The target was riboflavin synthase.

Target sequence: MFTGIIEELGEVLAVEILSDAARFTIRGPVVTADATHGASIAVNGVCLTVTDPTGADTLAEGRFTADVMAESLSRSSLGDLAPGDRVNLERPMSAAGRFGGHIVQGHVDGTGTVLARSPSEHWEVVSIGLPARLARYVVEKGSITVDGISLTVASVSDAAAAGESAFTVSLIPATLAQTTLGIKRPGARVNLEVDVIAKYTERLLAGPARIADPEGAAPEGSDPEGSDPEGAALAAASAGAAR

Starting nanobody (VHH), numbered sequentially along the chain: QVQLVESGGGLVQAGDSLRLSCAASGRTSQVFIMAWFRQAPGKEREFVAAINLLLGDTYYADSVRGRFTISKDNAKNTVNLRMNSLKSEDTAIYYCAASLRVNIPYLDEPEEYNYWGQGTQVTVSS

Predicted complex (target, then binder):
């Protein structure tokens, strides 16, 4: 469990292809200070397991490795990373810790695209494209995780017939200086995790799923689409980027 | 650093088939996408096909879709382009390119690729 309060802006040192995974080597001296083999670290909001495949003293040097499965790369913006890129890092919440942000699992629900940035004197408003299947979980003044950062939704614009849904967040100077959202430009992908409470609330309020009717009429109210669609959305985004 | 060497070019007649290969050497564990581009005389370099070496996805320009097939040979660190039903407009120098990113936003943009081969000539006569 994470809070969405970024502890460190780390650096990707290497990305290496494996059979069904990519191996990331990441510099993060703050988050590695108390890490051990098998520990968890969120990287841009994706919960990764620390590995030490060489037996080298990488953790003592402020670095860690993590293997990311091909499916996780296709469903997240981690596939966009190369050596030299910066990443948001957070350790798991301690048992005695506080939720400085909101409940963050480190399980990305999809990706969004930075659409526009509107700087002002004291903050910057960032508009982020929102996959239609996630839009129902995103509400004004609600919580959302963007690249692992716990943020308050400032506004939501739902797609009309042809447009893409979007939301905005207001970023203070500290967030801009200390996270990937100070670096990413329009066109860049970000990881999105919706507030898990919204998903549980939807599931629990859909009550008809608990009513079995082996011979009656099908319930007219369907459960909303959960998080199960889609690697198709991430694949479509990758194909669109190729254009 | 990665080195790319193309092979398999040559002179063929329209309607023939040809197979190009691109061999990668050096730090090949850093290569995630390999692509073919081509450049006809007096024209800009244009995208032909790409393959993601981790995810297995393949991509094709509209002009070659259904005629060309890109594939990988993991044992040899090579990527092949099988070109069927060749046309005179397929005449070009074919270049292999490689990217260090698992995903790139514009597969058809040369600027997204970190390494390039020297090219191999394909000539399709009438």
């Amino acid at each position: 469990m994470f809070t969405g309060i970024i502890e460190e802006l780390g650096e990707v040192l290497a990305v290496e292809i494996l059979s069904d995974a990519a191996r990331f080597t990441i510099r993060g001296p703050v988050v590695t200070a108390d890490a051990t083999h098998g520990a968890s670290i969120a990287v841009n909001g994706v919960c990764l397991t620390v590995t030490d495949p060489t037996g080298a003293d990488t953790l003592a040097e402020g670095r860690f490795t993590a293997d990311v499965m091909a499916e996780s790369l296709s469903r997240s913006s981690l596939g966009d990373l190369a050596p030299g890129d910066r990443v948001n890092l957070e350790r798991p919440m301690s048992a005695a810790g506080r939720f400085g942000g909101h409940i963050v699992q480190g399980h990305v629900d999809g990706t969004g695209t930075v659409l526009a940035r509107s700087p002002s004197e004291h903050w910057e408003v960032v508009s982020i494209g929102l996959p239609a299947r996630l839009a129902r979980y995103v509400v004004e003044k609600g919580s959302i995780t963007v690249d692992g950062i716990s943020l308050t939704v400032a506004s939501v614009s739902d797609a009309a017939a042809a447009g893409e849904s979007a939301f905005t967040v207001s970023l203070i100077p500290a967030t801009l200086a200390q996270t990937t959202l100070g670096i990413k430009r329009p066109g860049a992908r970000v990881n999105l995790e919706v507030d898990v409470i919204a998903k549980y609330t939807e599931r629990l309020l859909a009550g008809p799923a608990r009513i079995a009717d082996p011979e009656g009429a099908a319930p007219e109210g369907s459960d909303p689409e959960g998080s199960d669609p889609e690697g198709a959305a991430l694949a479509a985004a990758s194909a669109g980027a190729a254009r | 650093q990665v080195q790319l060497v193309e092979s398999g070019g040559g002179l063929v007649q329209a309607g023939d088939s040809l197979r190009l290969s691109c061999a990668a050497s050096g730090r090949t564990s850093q290569v995630f996408i390999m692509a073919w581009f081509r450049q006809a005389p007096g024209k800009e370099r244009e995208f032909v096909a790409a393959i993601n070496l981790l995810l297995g996805d393949t991509y094709y320009a509209d002009s070659v879709r259904g005629r060309f097939t890109i594939s990988k040979d993991n044992a040899k660190n090579t990527v092949n382009l099988r070109m069927n039903s060749l046309k005179s407009e397929d005449t070009a120098i074919y270049y292999c390119a490689a990217s260090l990113r698992v995903n790139i936003p514009y597969l058809d943009e040369p600027e997204e690729y970190n390494y390039w081969g020297q090219g191999t000539q394909v000539t399709v006569s009438s």

All structures and binding outcomes here were computed from modelled interfaces, and none was measured.

## Positions 54 and 106

This variant put isoleucine in place of binder Leu54 and phenylalanine in place of Tyr106. Leu54, in CDR2, lay against target Ile17, Asp20, Ala21 and Ala70, while Tyr106, in CDR3, had no lasting contact.

With both swaps, the complex was predicted to be far less stable than with the reference (the best design so far, here the starting nanobody). No reliable binding pose emerged. Isoleucine branches closer to the backbone and may have fitted leucine's niche poorly, but neither swap was tested alone.

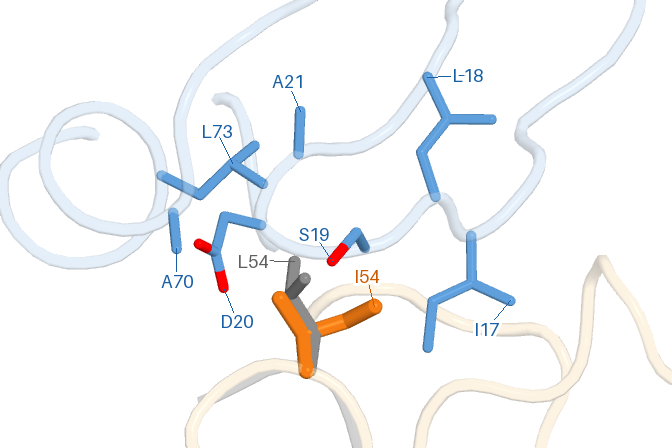
Isoleucine in place of Leu54, overlaid on the earlier pose near target Ile17, Asp20, Ala21 and Ala70, with the old side chain gray, the new one orange and the target blue. The close-ups each come from a single predicted structure, whose polar contacts are dashed; the discussion ignores those that don't recur across predictions.

## Position 107

Methionine went in place of binder Leu107, a CDR3 residue with no consistent hold on the target.

Predicted binding stayed about flat, and the reference was kept. Methionine found no partner either. Binder Leu55 and Asn103 lost their packing against target Ser74 and Gly79 respectively, and binder Val102 lost its backbone hydrogen bond to Gly79, apparently at little cost.

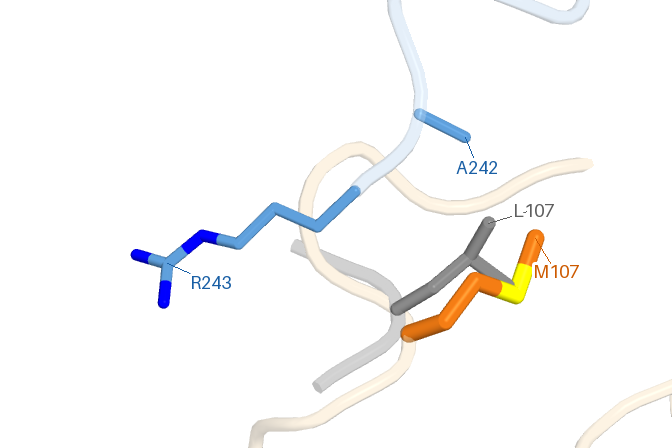
Methionine in place of Leu107, with target Ala242 and Arg243.

## Positions 106 and 107

Glycine went in place of binder Tyr106 and alanine in place of Leu107. Neither original residue touched the target persistently.

The pair amounted to a neutral change for modelled binding and was not carried forward. The small replacements made no steady contacts, and the backbone bond from binder Val102 to target Gly79 disappeared. Shedding two large side chains so cheaply suggested that neither carried the interface.

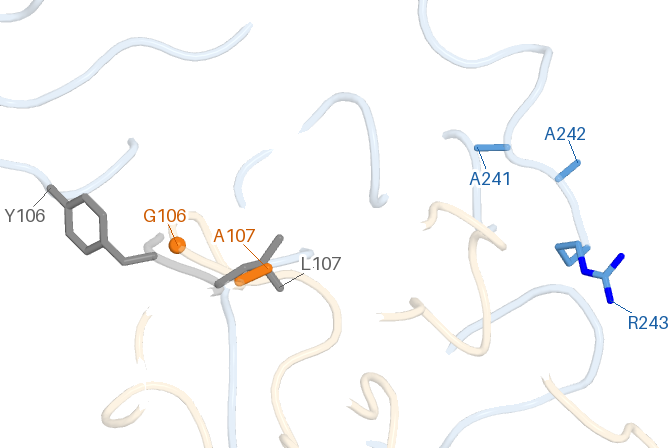
Glycine in place of Tyr106 and alanine in place of Leu107, with target Ala241, Ala242 and Arg243.

## Position 102

This variant had tryptophan in place of binder Val102. The CDR3 valine rested on target Leu73 and Gly79, in a helical region, and formed a backbone hydrogen bond with Gly79.

With tryptophan there, expected affinity fell sharply, so valine stayed. The model could not place the binder with confidence. Tryptophan's double ring may have been too large for a spot where the two backbones had to meet.

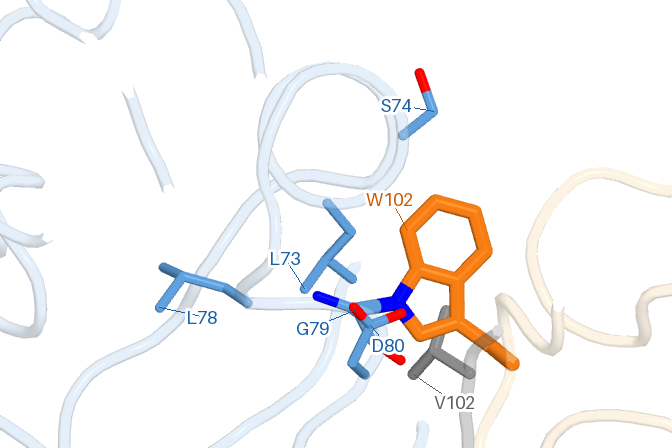
Tryptophan in place of Val102, with target Leu73, Ser74, Gly79 and Asp80.

## Position 108

Arginine went in place of binder Asp108, a CDR3 residue without a regular target partner.

In silico, affinity declined relative to the reference, and the swap was dropped. There was no dependable pose. Reversing the charge might have disturbed the loop, but the contacts offered no explanation.

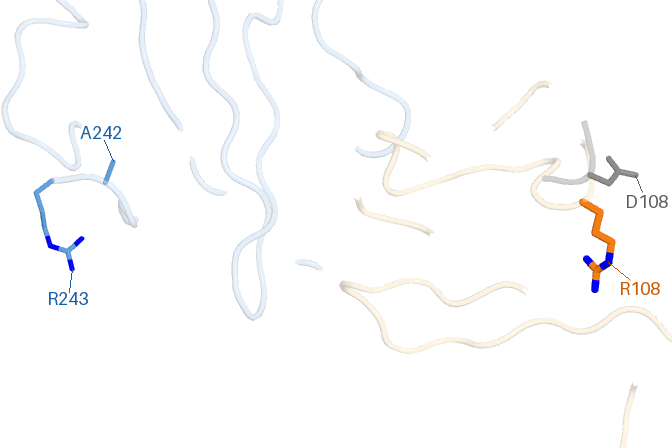
Arginine in place of Asp108, with target Ala242 and Arg243.

## Position 34

The swap was valine in place of binder Met34, a CDR1 residue that had no sustained contact with the target.

It reinforced the predicted interaction, and this variant became the reference. Valine also stayed out of contact, but binder Asn103 gained a hydrogen bond to the backbone of target Leu73. This position usually points into a nanobody's core, so the smaller side chain may have changed how the binding loops sat.

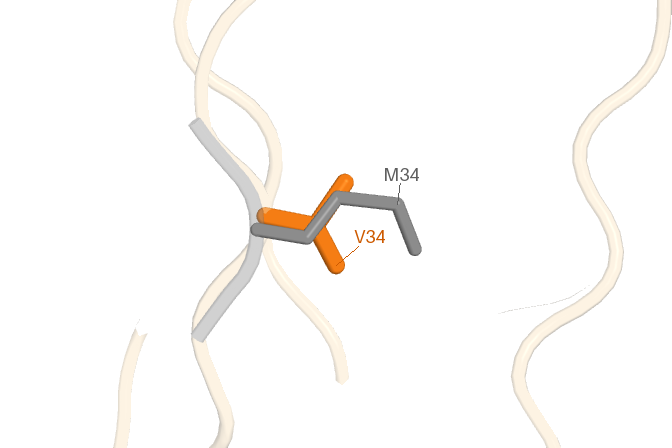
Valine in place of Met34, with no target residue near enough to show.

## Positions 29 and 32

Two CDR1 swaps came together: lysine in place of binder Ser29 and serine in place of Phe32. Ser29 made a backbone hydrogen bond with target Ile17, and Phe32 covered target Val15, Glu16, Ile17 and Ala22, all on strands.

The modelled complex came out much less stable, and both swaps were discarded. No convincing pose remained. A small polar serine would probably leave that largely nonpolar patch uncovered, although lysine could have shared the blame.

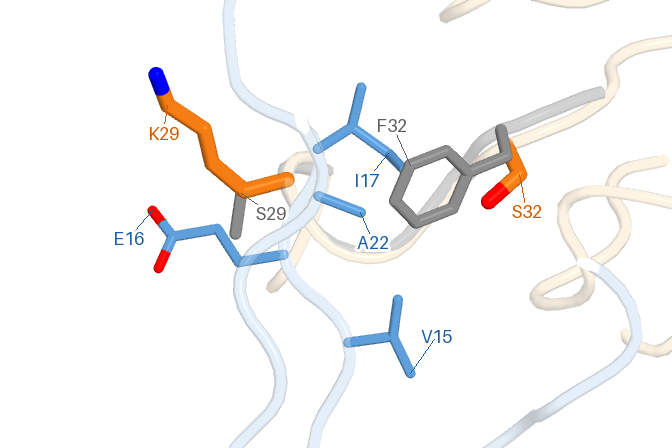
Serine in place of Phe32 and lysine in place of Ser29, with target Val15, Glu16, Ile17 and Ala22.

## Positions 53 and 55

In CDR2, tyrosine went in place of binder Leu53 and valine in place of Leu55. Leu53 only grazed target Ile17, while Leu55 sat against target Ala70 and Ser74.

Predicted binding went down steeply, leaving the reference unchanged. The binder's position became uncertain. Tyrosine may have crowded the edge of the interface, but this pairing could not separate its effect from valine's.

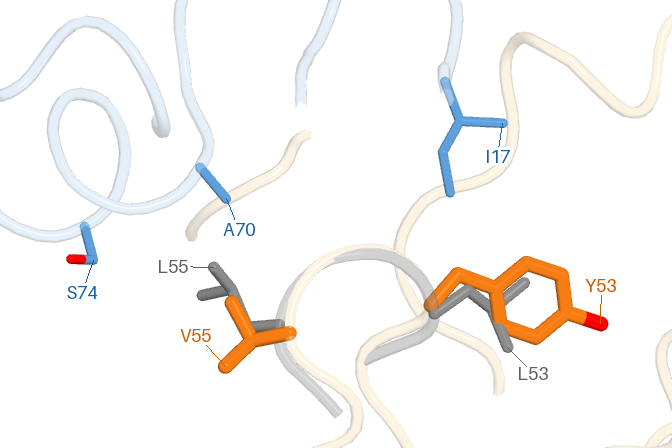
Tyrosine in place of Leu53 and valine in place of Leu55, overlaid on the earlier pose with target Ile17, Ala70 and Ser74.

## Leucine at position 32

This variant carried leucine in place of binder Phe32, whose ring lay across target Val15, Glu16, Ile17 and Ala22.

It was a major downgrade to computed binding and was set aside. No trustworthy pose was found. Being hydrophobic was apparently not enough here, and the shorter, forked leucine may have lacked the reach or shape for the patch.

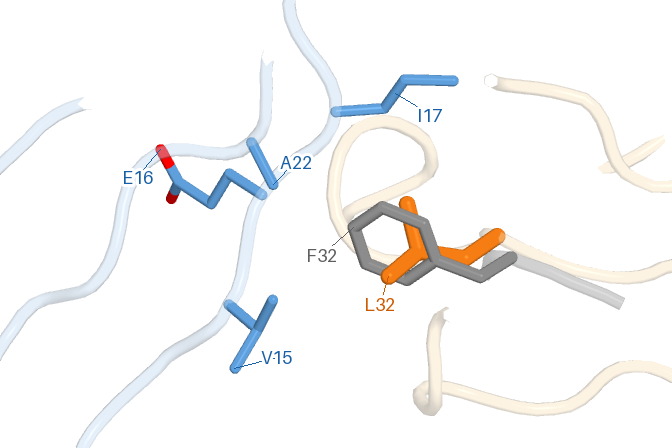
Leucine in place of Phe32, with target Val15, Glu16, Ile17 and Ala22.

## Position 101

Asparagine went in place of binder Arg101. This CDR3 arginine formed a salt bridge with target Asp85, hydrogen-bonded to the backbone of target Asp80 and leaned on target Ala82.

With asparagine, predicted affinity fell a long way, so arginine was retained. The model settled on no clear pose. A short, neutral amide could not form the salt bridge and probably could not span those three partners.

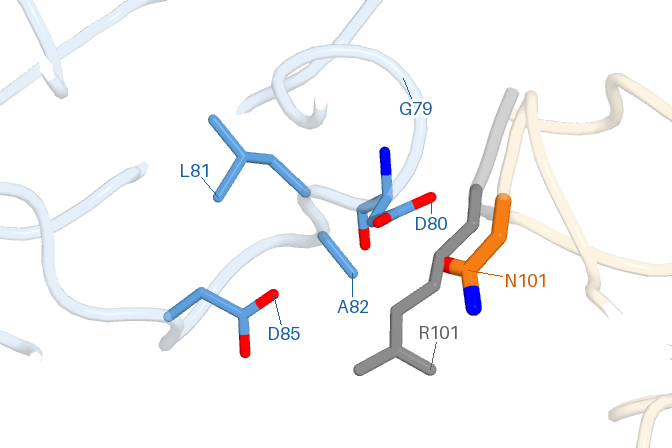
Asparagine in place of Arg101, with target Gly79, Asp80, Leu81, Ala82 and Asp85.

## Position 104

Alanine went in place of binder Ile104, in CDR3, which made no steady contact with the target.

Computed affinity dropped below that of the reference, which stayed as it was. The pose was unreliable, and no direct contact accounted for the loss. Isoleucine may have braced the neighboring binding residues from within the nanobody.

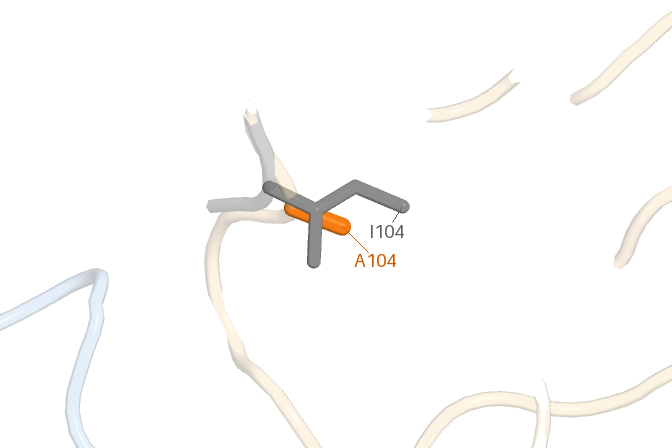
Alanine in place of Ile104, with no target residue close enough to draw.

## Position 55

The swap was aspartate in place of binder Leu55, the CDR2 residue resting on Ala70 and Ser74 of a target helix.

It undermined the modelled interaction and was not kept. No well-defined pose came out. Holding a carboxylate against those small, uncharged residues would likely cost it water without supplying a countercharge.

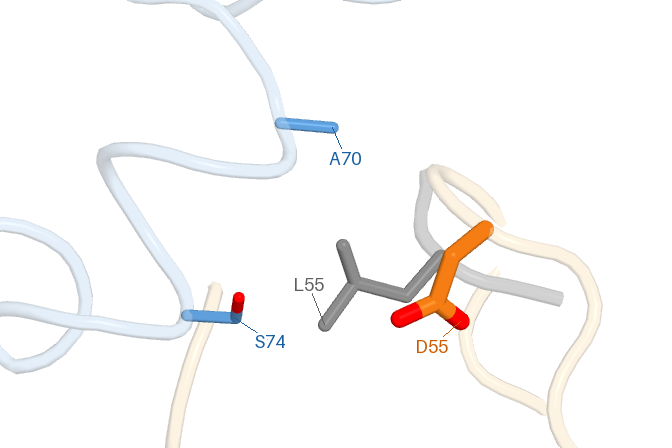
Aspartate in place of Leu55, with target Ala70 and Ser74.

## Methionine at position 32

Methionine went in place of binder Phe32, which packed against target Val15, Glu16, Ile17 and Ala22.

The complex was predicted to be more stable, and this variant became the reference, keeping Val34. Methionine held on to target Val15, Glu16 and Ile17 but not Ala22, and binder Asn103 gained a hydrogen bond to target Asp80. Longer and more flexible than leucine, methionine may have followed the strand closely while letting CDR3 settle better than the rigid ring had.

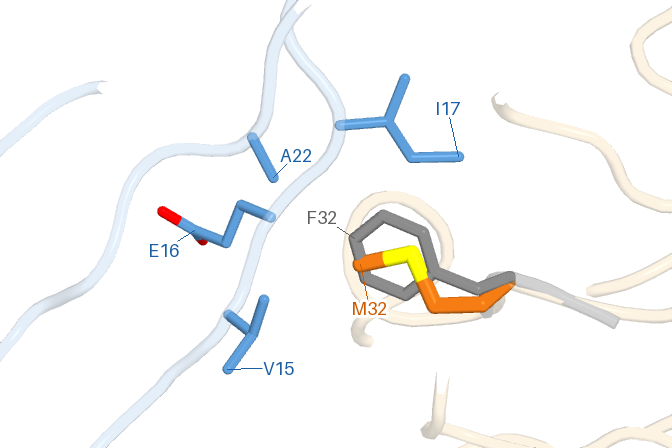
Methionine in place of Phe32, with target Val15, Glu16, Ile17 and Ala22.

## Positions 55 and 102

This variant combined valine in place of binder Leu55 with phenylalanine in place of Val102. Leu55 touched target Ala70 and Ser74, while Val102 touched target Leu73 and Gly79 and shared a backbone hydrogen bond with Gly79.

Predicted binding went up, and both swaps entered the reference. Val55 only brushed target Ala70, whereas Phe102 kept the old valine's contacts and added target Ser74. The ring may have filled space vacated by Leu55, room that the bulkier tryptophan had not been given. Neither swap was isolated, so the credit belonged to the pair.

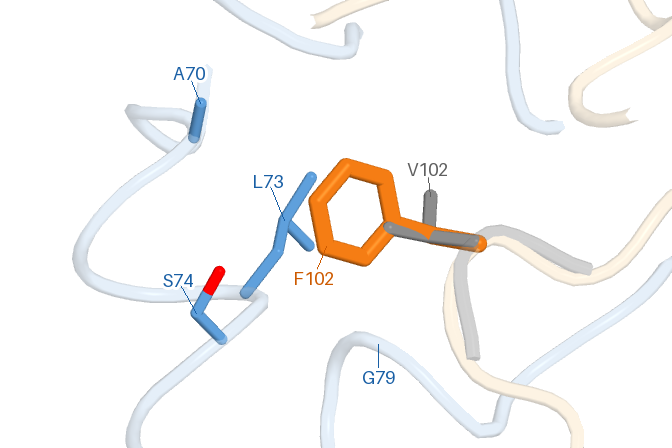
Phenylalanine in place of Val102, with target Ala70, Leu73, Ser74 and Gly79.

## The best design and what the target wanted

The best design carried Met32, Val34, Val55 and Phe102. It had a confidently modelled interface and was predicted to bind far better than the starting nanobody.

Its sequence: QVQLVESGGGLVQAGDSLRLSCAASGRTSQVMIVAWFRQAPGKEREFVAAINLLVGDTYYADSVRGRFTISKDNAKNTVNLRMNSLKSEDTAIYYCAASLRFNIPYLDEPEEYNYWGQGTQVTVSS

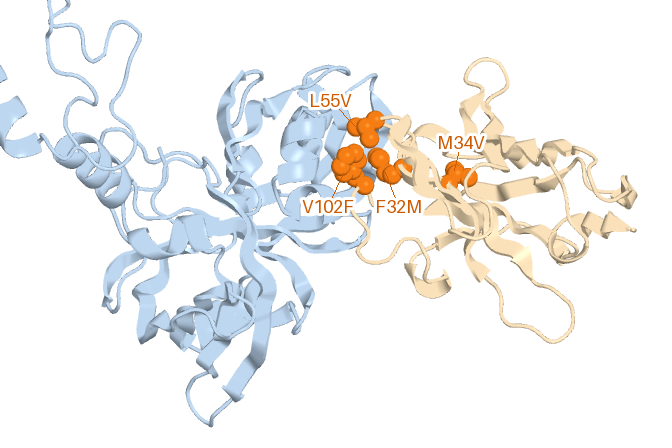
The whole final complex, with the target pale blue, the binder pale orange and the side chains that differ from the start as orange spheres.

Along the target's Ala14 to Ile17 strand, the predictions favored flexible, nonpolar methionine at binder position 32. Binder Ser29 hydrogen-bonded to target Glu16 and the Ile17 backbone, and Gln30 rested on target Ala14. Binder Leu54 lay between that strand and target Ala70, and looked worth keeping, though it was never changed alone.

At the target's Leu73 to Asp85 stretch, they favored long, positive Arg101 reaching Asp85, and a medium-sized aromatic at binder position 102 paired with a small hydrophobe at 55. Binder Asn103 supplied hydrogen bonds to target Leu73, Gly79 and Asp80, while Leu100 packed against target Pro83. Away from the contacts, they preferred valine at binder position 34 and tolerated small residues at 106 and 107.

The predictions argued against leucine at binder position 32, aspartate at 55, asparagine at 101 and tryptophan at 102, and against all three pairs involving Ile54, Ser32 or Tyr53. They also disfavored alanine at 104 and arginine at 108, so a residue without target contacts was not necessarily free to change.